Nanobody against nitrogen regulatory protein P-II: design notes

The target was nitrogen regulatory protein P-II, a small signalling protein that helps bacteria coordinate nitrogen metabolism. The binder was a nanobody, a single antibody domain that usually meets its target through three loops, CDR1, CDR2 and CDR3. Both the structures and the outcomes described here are computational predictions judged at the binding interface; nothing was measured.

Target sequence: MKLVTAVIKPFKLDEVREALSALGVQGLTVTEVKGFGRQKGQTEIYRGAEYMVSFLPKVKLEVAITDNLVDQVVEAITKTAQTGKIGDGKIFVLDVSQAVRIRTGETGDDAL
Starting design: EVQLVESGGGLVQAGGSLRLSCVASGITISNHFLAWYRQPPGNERDWVATITPDFINYADSVKGRFTVSRDNAKNTLYLQMNSLEPEDTATYYCWDIDVGIWGQGTLVTVSS

In silico complex, binder last:
Amino acid sequence: MKLVTAVIKPFKLDEVREALSALGVQGLTVTEVKGFGRQKGQTEIYRGAEYMVSFLPKVKLEVAITDNLVDQVVEAITKTAQTGKIGDGKIFVLDVSQAVRIRTGETGDDAL
Amino acid sequence: EVQLVESGGGLVQAGGSLRLSCVASGITISNHFLAWYRQPPGNERDWVATITPDFINYADSVKGRFTVSRDNAKNTLYLQMNSLEPEDTATYYCWDIDVGIWGQGTLVTVSS
Repeated sequence: MKLVTAVIKPFKLDEVREALSALGVQGLTVTEVKGFGRQKGQTEIYRGAEYMVSFLPKVKLEVAITDNLVDQVVEAITKTAQTGKIGDGKIFVLDVSQAVRIRTGETGDDAL
Repeated sequence: EVQLVESGGGLVQAGGSLRLSCVASGITISNHFLAWYRQPPGNERDWVATITPDFINYADSVKGRFTVSRDNAKNTLYLQMNSLEPEDTATYYCWDIDVGIWGQGTLVTVSS
């Protein structure tokens, strides 16, 4: 079992979610975040003064999946979230040592 | 310019079979992630099946009865539907996940 976490541009969320649904992925957690990286901050006006914002809005999505889906899920997120421009984000795949469905007590892949 | 066109829908009795086709034009779909969805009358669009270069998955409700395939030479996606049930009555859509384009749909009606 793996946890796939991706930080992507917010306007790509719906397209990514739909692609994951088409792979049979049922559970998805989304968190609104702000990212800083190689992408330059944008200029904003605050109280009549212009300043550069260092962090940009992103969304983080997290999905726990069986090992056999990892390659397909990573490729689907890449294909649908990609714009080709700086700030497209990153995907991380983490090992899951234990998963438990709270309602039933089912464990491992049965918890998904 | 770029479009997907479904065909092969129609009226069929329960237990019958149909093969749906989705012909792509303006793009080559050979390495794309492709899906079939269906929309029952008065209901939301439901996922049916997905095919990628390395992976095939089906909704539980159609496993063992439906087979998705592609013919790269004809630039065509297929859905072979066997042992049809009245609950399979829907408009069936193909979707190219890579480019985010849907077909117009083809109506399948399964009579009891």

Residues are numbered sequentially along each chain, not by an antibody scheme. In the starting design, CDR1 included Asn31 and Phe33, CDR2 ran through Thr50 to Asn57, and CDR3 included Ile97, Asp98 and Gly100. The prediction did not settle on a reliable placement for this nanobody, so no contact could be assigned to any of its residues. It served as the first template, the design against which the next variant was compared.

The first variant carried one edit in CDR2, Asn57 to Val, replacing a polar amide with a small hydrophobic side chain. Asn57 had no dependable contact to lose. The modelled interaction got weaker, and the template was kept. Val57 had no trustworthy placement either, so the contacts offer no explanation.

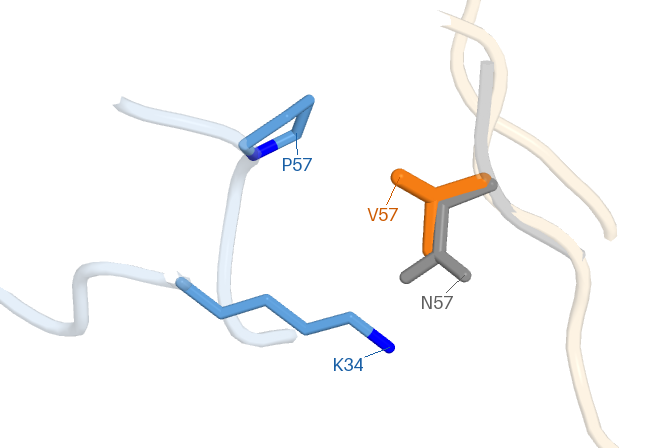
Asn57 to Val, with the old side chain in gray, the new one in orange and target residues Lys34 and Pro57 in blue; the old binder is laid onto the new pose. Each close-up shows one of several predicted models, with close polar atoms joined by dashes; the text goes by what most predictions agree on, which may be fewer bonds.

Next came Thr50 to Trp, at the start of CDR2. This exchanged a small side chain with a hydroxyl for a large aromatic one, again with no reliable contacts beforehand. The variant's modelled interaction was weaker than the template's, which stayed in place. With the binder still not dependably docked, the cause remained open.

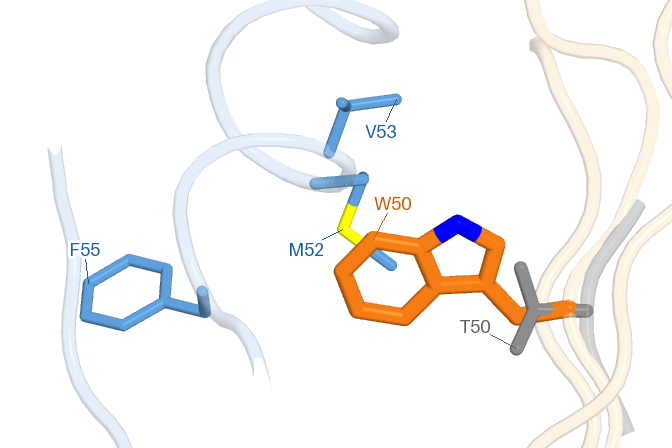
Thr50 to Trp near target residues Met52, Val53 and Phe55, with the old binder laid onto the new pose.

The following variant combined an edit in each loop: Asn31 to Lys in CDR1, Thr52 to Leu in CDR2 and Asp98 to Met in CDR3. Together they added a positive charge, added a hydrophobic side chain and removed a negative charge. The modelled interaction weakened, so none was carried forward. No reliable contacts appeared, and the three effects could not be separated.

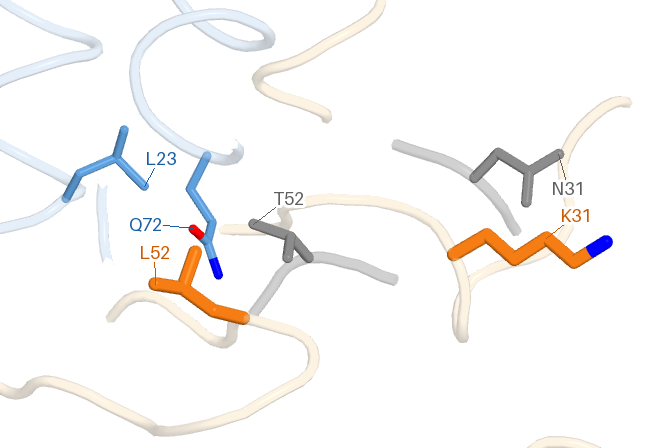
Thr52 to Leu and Asn31 to Lys, shown with target residues Leu23 and Gln72.

Another three-part variant was made from the same template: Phe33 to Trp in CDR1, Asp54 to Asn in CDR2 and Gly100 to Ser in CDR3. The old residues had no dependable contacts. Here the modelled interaction got stronger, and all three edits entered the template. Trp33 now lay against target residues Glu75, Ala76 and Lys79, while Asn54 hydrogen-bonded to Glu75; Ser100 made no lasting contact. A larger aromatic surface and the loss of a negative charge beside Glu75 may both have helped, but the edits were not tested apart.

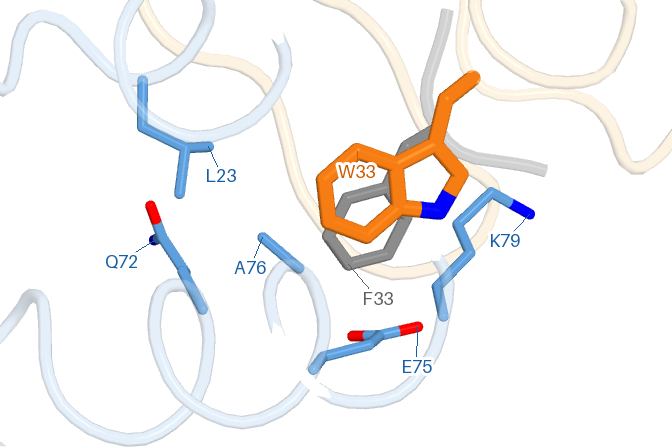
Phe33 to Trp beside target residues Leu23, Gln72, Glu75, Ala76 and Lys79.

With a placement now available, the next edit was Asp98 to Tyr in CDR3. In the new template, Asp98 formed a salt bridge with target Lys79. Replacing it made the modelled interaction much weaker, and Asp98 was retained. Tyr98 had no reliable placement. The likely reason is charge: tyrosine is normally neutral and cannot replace aspartate's salt bridge with lysine.

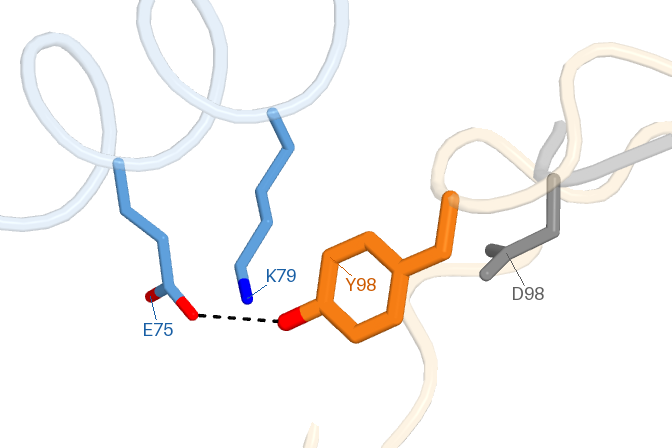
Asp98 to Tyr, with target residues Glu75 and Lys79.

Asn54 to Thr then altered the CDR2 residue that hydrogen-bonded to target Glu75. The modelled interaction weakened, and Asn54 stayed. Thr54 made only marginal contact with Glu75, and the hydrogen bond was gone. Threonine is also polar, but it is shorter and lacks the amide, which probably left it less suited to this position.

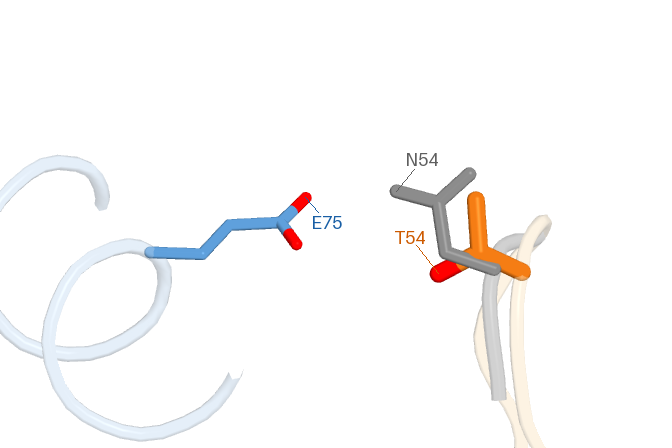
Asn54 to Thr beside target residue Glu75.

In CDR3, Ile97 to Leu exchanged two hydrophobic side chains of the same size but different branching. Ile97 had only grazed target Ala22. The modelled interaction got stronger, and Leu97 joined the template. It nestled against target Ala19 and Lys79, while the binder's Trp33 gained contact with target Leu23. Leucine's different shape probably let it use this surface better.

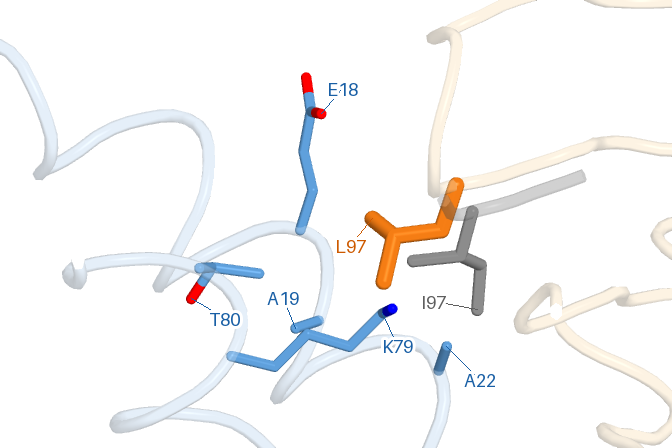
Ile97 to Leu, with target residues Glu18, Ala19, Ala22, Lys79 and Thr80.

The next variant had Ile56 to Thr in CDR2, making that side chain smaller and more polar. Ile56 had no lasting contact with the target. The modelled interaction was essentially unchanged, and the edit was not carried forward. Thr56 brushed target Gln72 but gained little else, consistent with a position that contributes little to this interface.

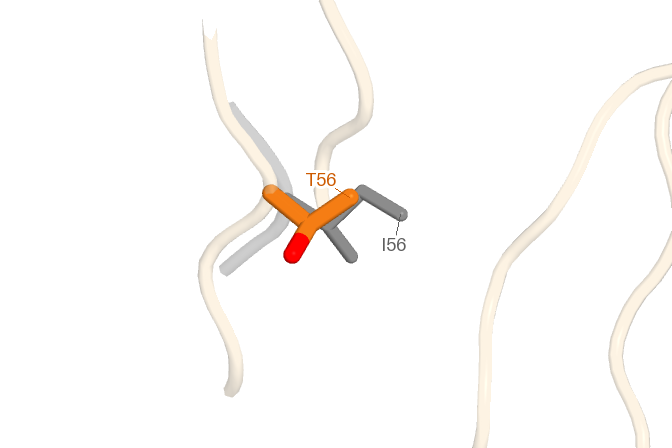
Ile56 to Thr, with no target residue close enough to be drawn.

Leu97 to Gln returned to CDR3 and put a polar amide where leucine had rested on target Ala19 and Lys79. The modelled interaction became much weaker, so Leu97 remained. Gln97 still touched Ala19 but lost Lys79. Elsewhere, Trp33 lost contact with target Leu23, and Asn54 lost its packing against Glu75. A polar side chain was probably a poorer match for the hydrophobic part of this contact.

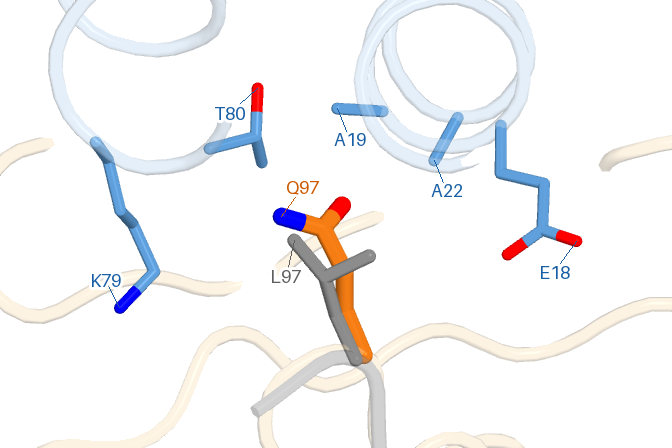
Leu97 to Gln near target residues Glu18, Ala19, Ala22, Lys79 and Thr80.

Phe55 to Val shortened a CDR2 side chain and removed its aromatic ring. Phe55 had covered target Leu23 and Gln72. The resulting variant had a much weaker modelled interaction, and the template kept Phe55. No dependable contacts remained for Val55. Valine is hydrophobic too, so the loss of size and ring surface is the likelier explanation.

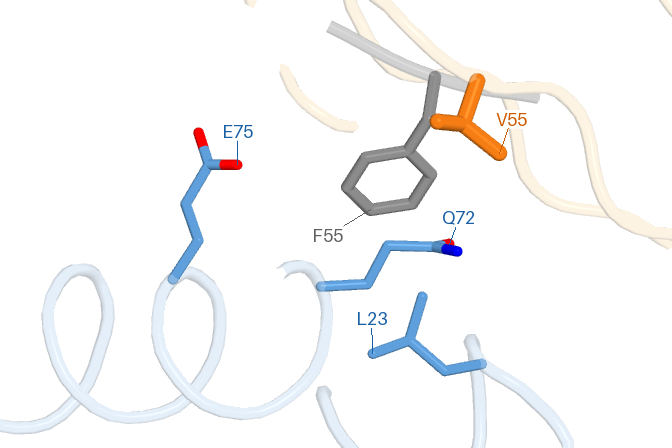
Phe55 to Val, with target residues Leu23, Gln72 and Glu75.

Three CDR3 edits then came together: Leu97 to Ile, Asp98 to Ser and Ser100 to Lys. In the template, Leu97 rested on target Ala19 and Lys79, Asp98 held its salt bridge with Lys79, and Ser100 only skimmed Glu18. The modelled interaction was much weaker, and all three edits were dropped. None of the new residues had a reliable contact. Loss of the negative charge at position 98 may have contributed, but the combination does not isolate it.

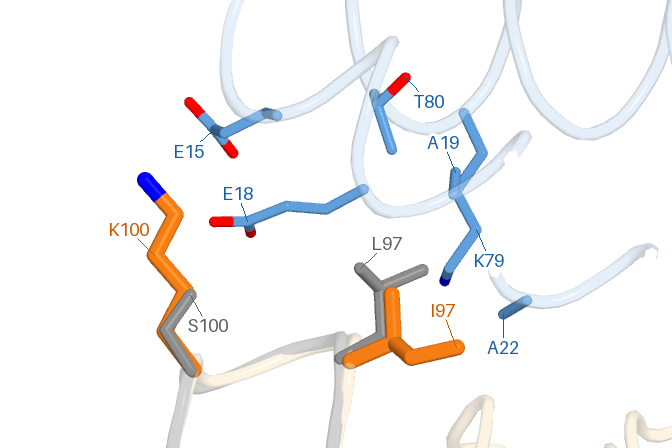
Leu97 to Ile and Ser100 to Lys near target residues Glu15, Glu18, Ala19, Ala22, Lys79 and Thr80, laid onto the earlier design's pose.

Thr50 to Ile replaced a hydroxyl-bearing CDR2 side chain with a wholly hydrophobic one. Through its side chain, Thr50 had hydrogen-bonded to the backbone of target Ala22. The modelled interaction fell sharply, and Thr50 stayed. Ile50 packed on Ala22 but could not make that hydrogen bond. The binder's Trp47 also lost its backbone hydrogen bond to Ala22 and its contacts with Leu23 and Gly24. New contacts from Trp33 to Gln72 and from Tyr37 to Glu18 did not make up the difference.

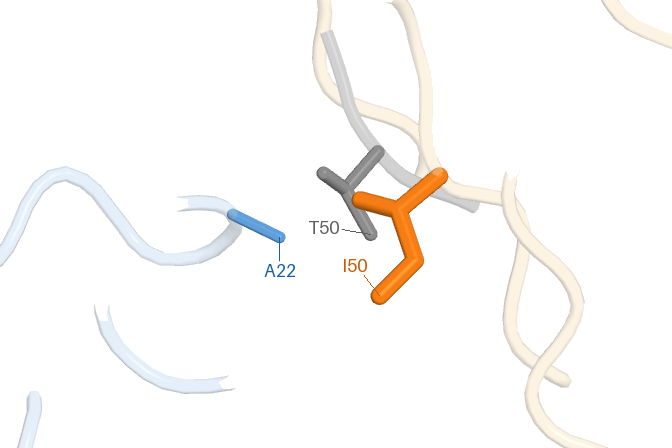
Thr50 to Ile beside target residue Ala22.

A broader variant joined Trp33 to Gln in CDR1 with Thr50 to Phe and Asn57 to Tyr in CDR2. Before the edits, Trp33 covered target Leu23, Glu75, Ala76 and Lys79; Thr50 hydrogen-bonded to Ala22's backbone; and Asn57 hydrogen-bonded to Gln72. The modelled interaction was far weaker, leaving the template untouched. None of the three new side chains had a dependable contact. Losing the Trp33 surface and the Thr50 hydroxyl together is a plausible cause, though their shares are unknown.

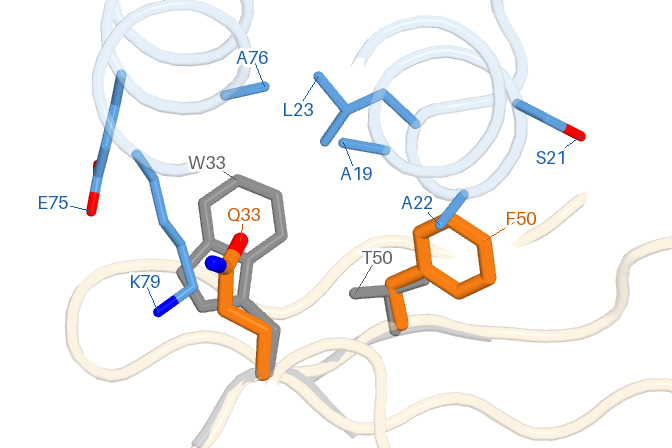
Trp33 to Gln and Thr50 to Phe, with target residues Ala19, Ser21, Ala22, Leu23, Glu75, Ala76 and Lys79, laid onto the earlier design's pose.

Asn57 to Val appeared again, now in a template where Asn57 hydrogen-bonded to target Gln72. This time the modelled interaction got stronger, and Val57 was carried forward. It gave up the hydrogen bond and packed against target Leu23. Hydrophobic contact with leucine probably outweighed the lost polar one. The same edit had weakened the poorly placed starting design, so its value depended on the surrounding template.

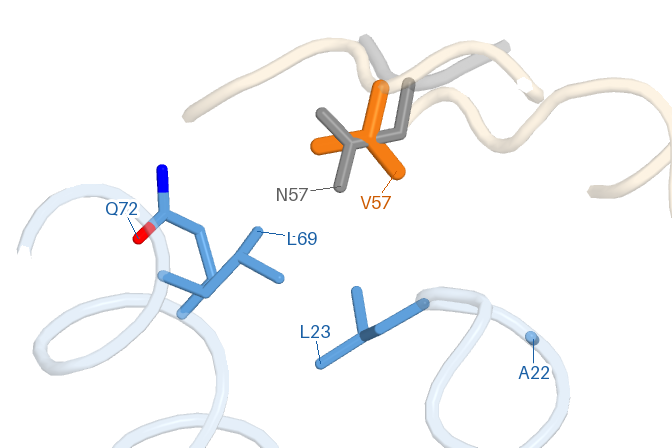
Asn57 to Val, with target residues Ala22, Leu23, Leu69 and Gln72.

Thr50 to Pro tested another side chain without a hydroxyl at the CDR2 position bonded to the backbone of target Ala22. The modelled interaction became much weaker, and Thr50 was kept. Pro50 had no reliable contact. As with Ile50, the missing hydroxyl offers a simple explanation, although proline may also have disturbed the loop.

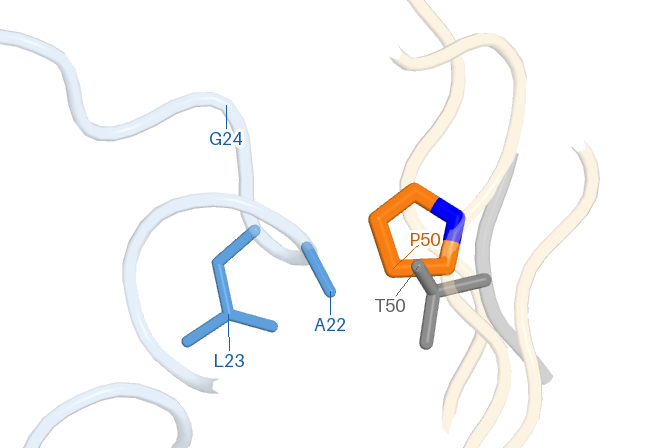
Thr50 to Pro near target residues Ala22, Leu23 and Gly24, laid onto the earlier design's pose.

Another variant combined Trp33 to Phe, Asn54 to Asp and Leu97 to Ile. Trp33 spanned target Leu23, Glu75, Ala76 and Lys79; Asn54 packed on and hydrogen-bonded to Glu75; and Leu97 now touched Glu18 as well as Ala19 and Lys79. The modelled interaction dropped heavily, and the template did not change. All three positions lost their dependable contacts. Asp54 would place a negative charge near Glu75, a likely handicap, but the other two edits may have mattered as much.

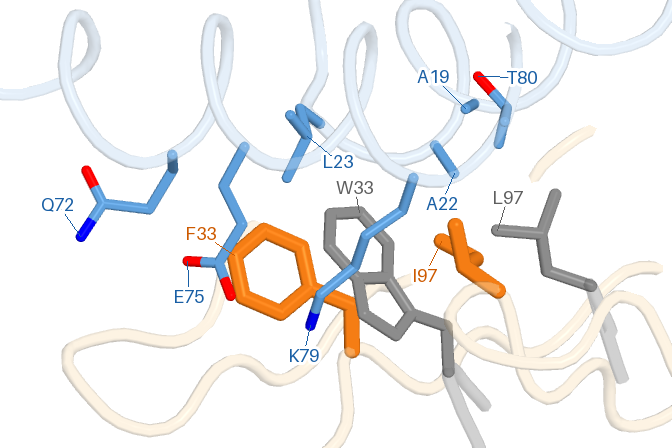
Trp33 to Phe and Leu97 to Ile, with target residues Ala19, Ala22, Leu23, Gln72, Glu75, Lys79 and Thr80.

Leu97 to Asn was then made alone, replacing the hydrophobic side chain that rested on target Glu18, Ala19 and Lys79. The modelled interaction was much weaker, so Leu97 stayed. Asn97 had no reliable contact. Asparagine is shorter and more polar than leucine, which probably left less hydrophobic contact here.

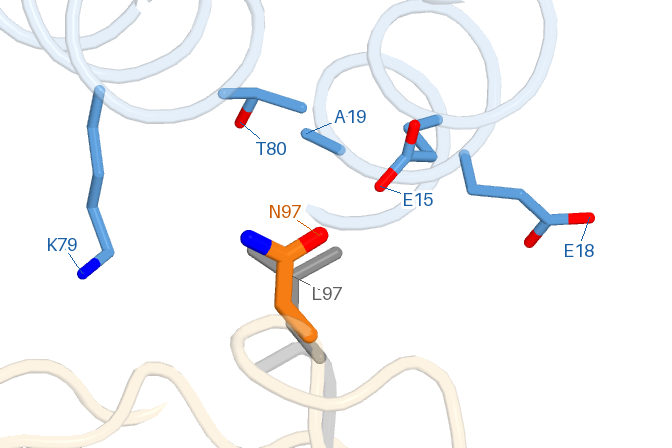
Leu97 to Asn near target residues Glu15, Glu18, Ala19, Lys79 and Thr80.

The next combination was Trp33 to Asn, Asn54 to Lys and Leu97 to Val. It changed the broad Trp33 contact, the Asn54 contacts with target Glu75 and the Leu97 contacts with Glu18, Ala19 and Lys79. The modelled interaction weakened greatly, and no edit was kept. None of the replacements had a dependable contact. The smaller side chains at positions 33 and 97 offered less surface, a possible cause; Lys54's opposite charge to Glu75 did not rescue the variant.

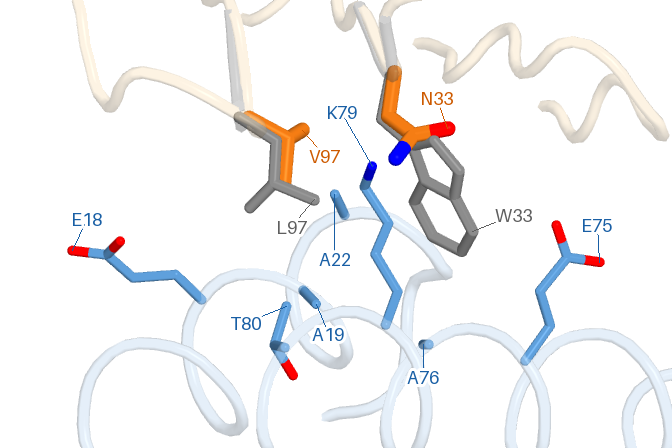
Trp33 to Asn and Leu97 to Val, with target residues Glu18, Ala19, Ala22, Glu75, Ala76, Lys79 and Thr80, laid onto the earlier design's pose.

Last came Asn54 to Tyr, which replaced the compact amide that packed on and hydrogen-bonded to target Glu75. The modelled interaction got weaker, and Asn54 was retained. Tyr54 still packed on Glu75, but the hydrogen bond disappeared, and Leu97 lost its contact with Glu18. The larger aromatic side chain evidently did not compensate for the lost polar contact.

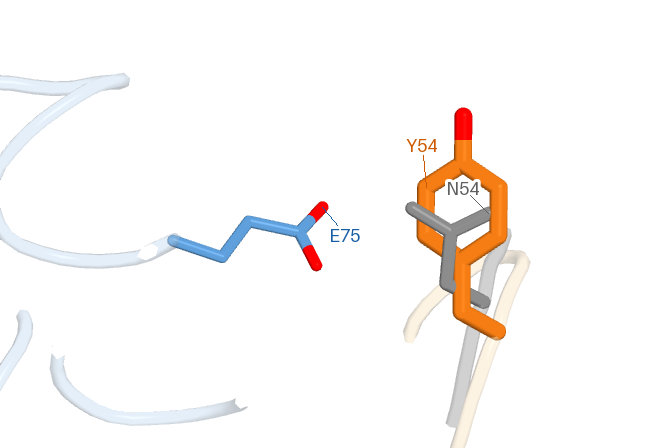
Asn54 to Tyr beside target residue Glu75.

The best design was therefore the template containing Trp33, Asn54, Val57, Leu97 and Ser100. Its modelled interaction was far stronger than that of the starting design, and its predicted interface was moderately confident.

Final design: EVQLVESGGGLVQAGGSLRLSCVASGITISNHWLAWYRQPPGNERDWVATITPNFIVYADSVKGRFTVSRDNAKNTLYLQMNSLEPEDTATYYCWDLDVSIWGQGTLVTVSS

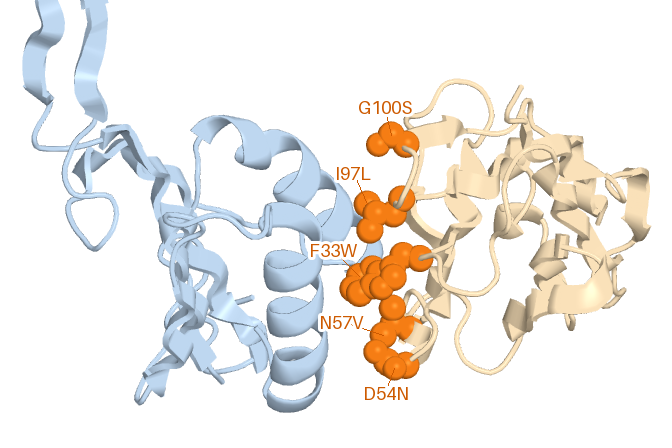
The whole final complex, with the target in pale blue, the binder in pale orange and the side chains that differ from the start as orange spheres.

For this target, the predictions favor a binder that covers the helical surface around Glu18, Ala19, Ala22, Leu23, Gln72, Glu75, Ala76 and Lys79, together with the neighboring Gly24. Position 33 appears to want a broad aromatic side chain, and tryptophan is the best supported; its replacements always came with other edits, so its separate value is uncertain. Phe55 covers Leu23 and Gln72, and shortening it to valine was costly. At position 57, valine suits Leu23 once the binder is well placed.

Position 50 needs threonine's small, hydroxyl-bearing side chain for the backbone of Ala22; bulky or purely hydrophobic replacements did not serve. Asn54 suits Glu75 better than threonine or tyrosine, while aspartate and lysine were tested only in failed combinations. Leu97 is favored over glutamine and asparagine, and also over the isoleucine it replaced. Asp98 should keep its negative charge for Lys79. The framework's Trp47 and CDR3's Trp95 also touch the target, but neither was varied. Positions 56 and 100 look less important, although Ser100 was never tested alone. The main things to avoid are polar replacements at 97, loss of the hydroxyl at 50 and loss of the acid at 98.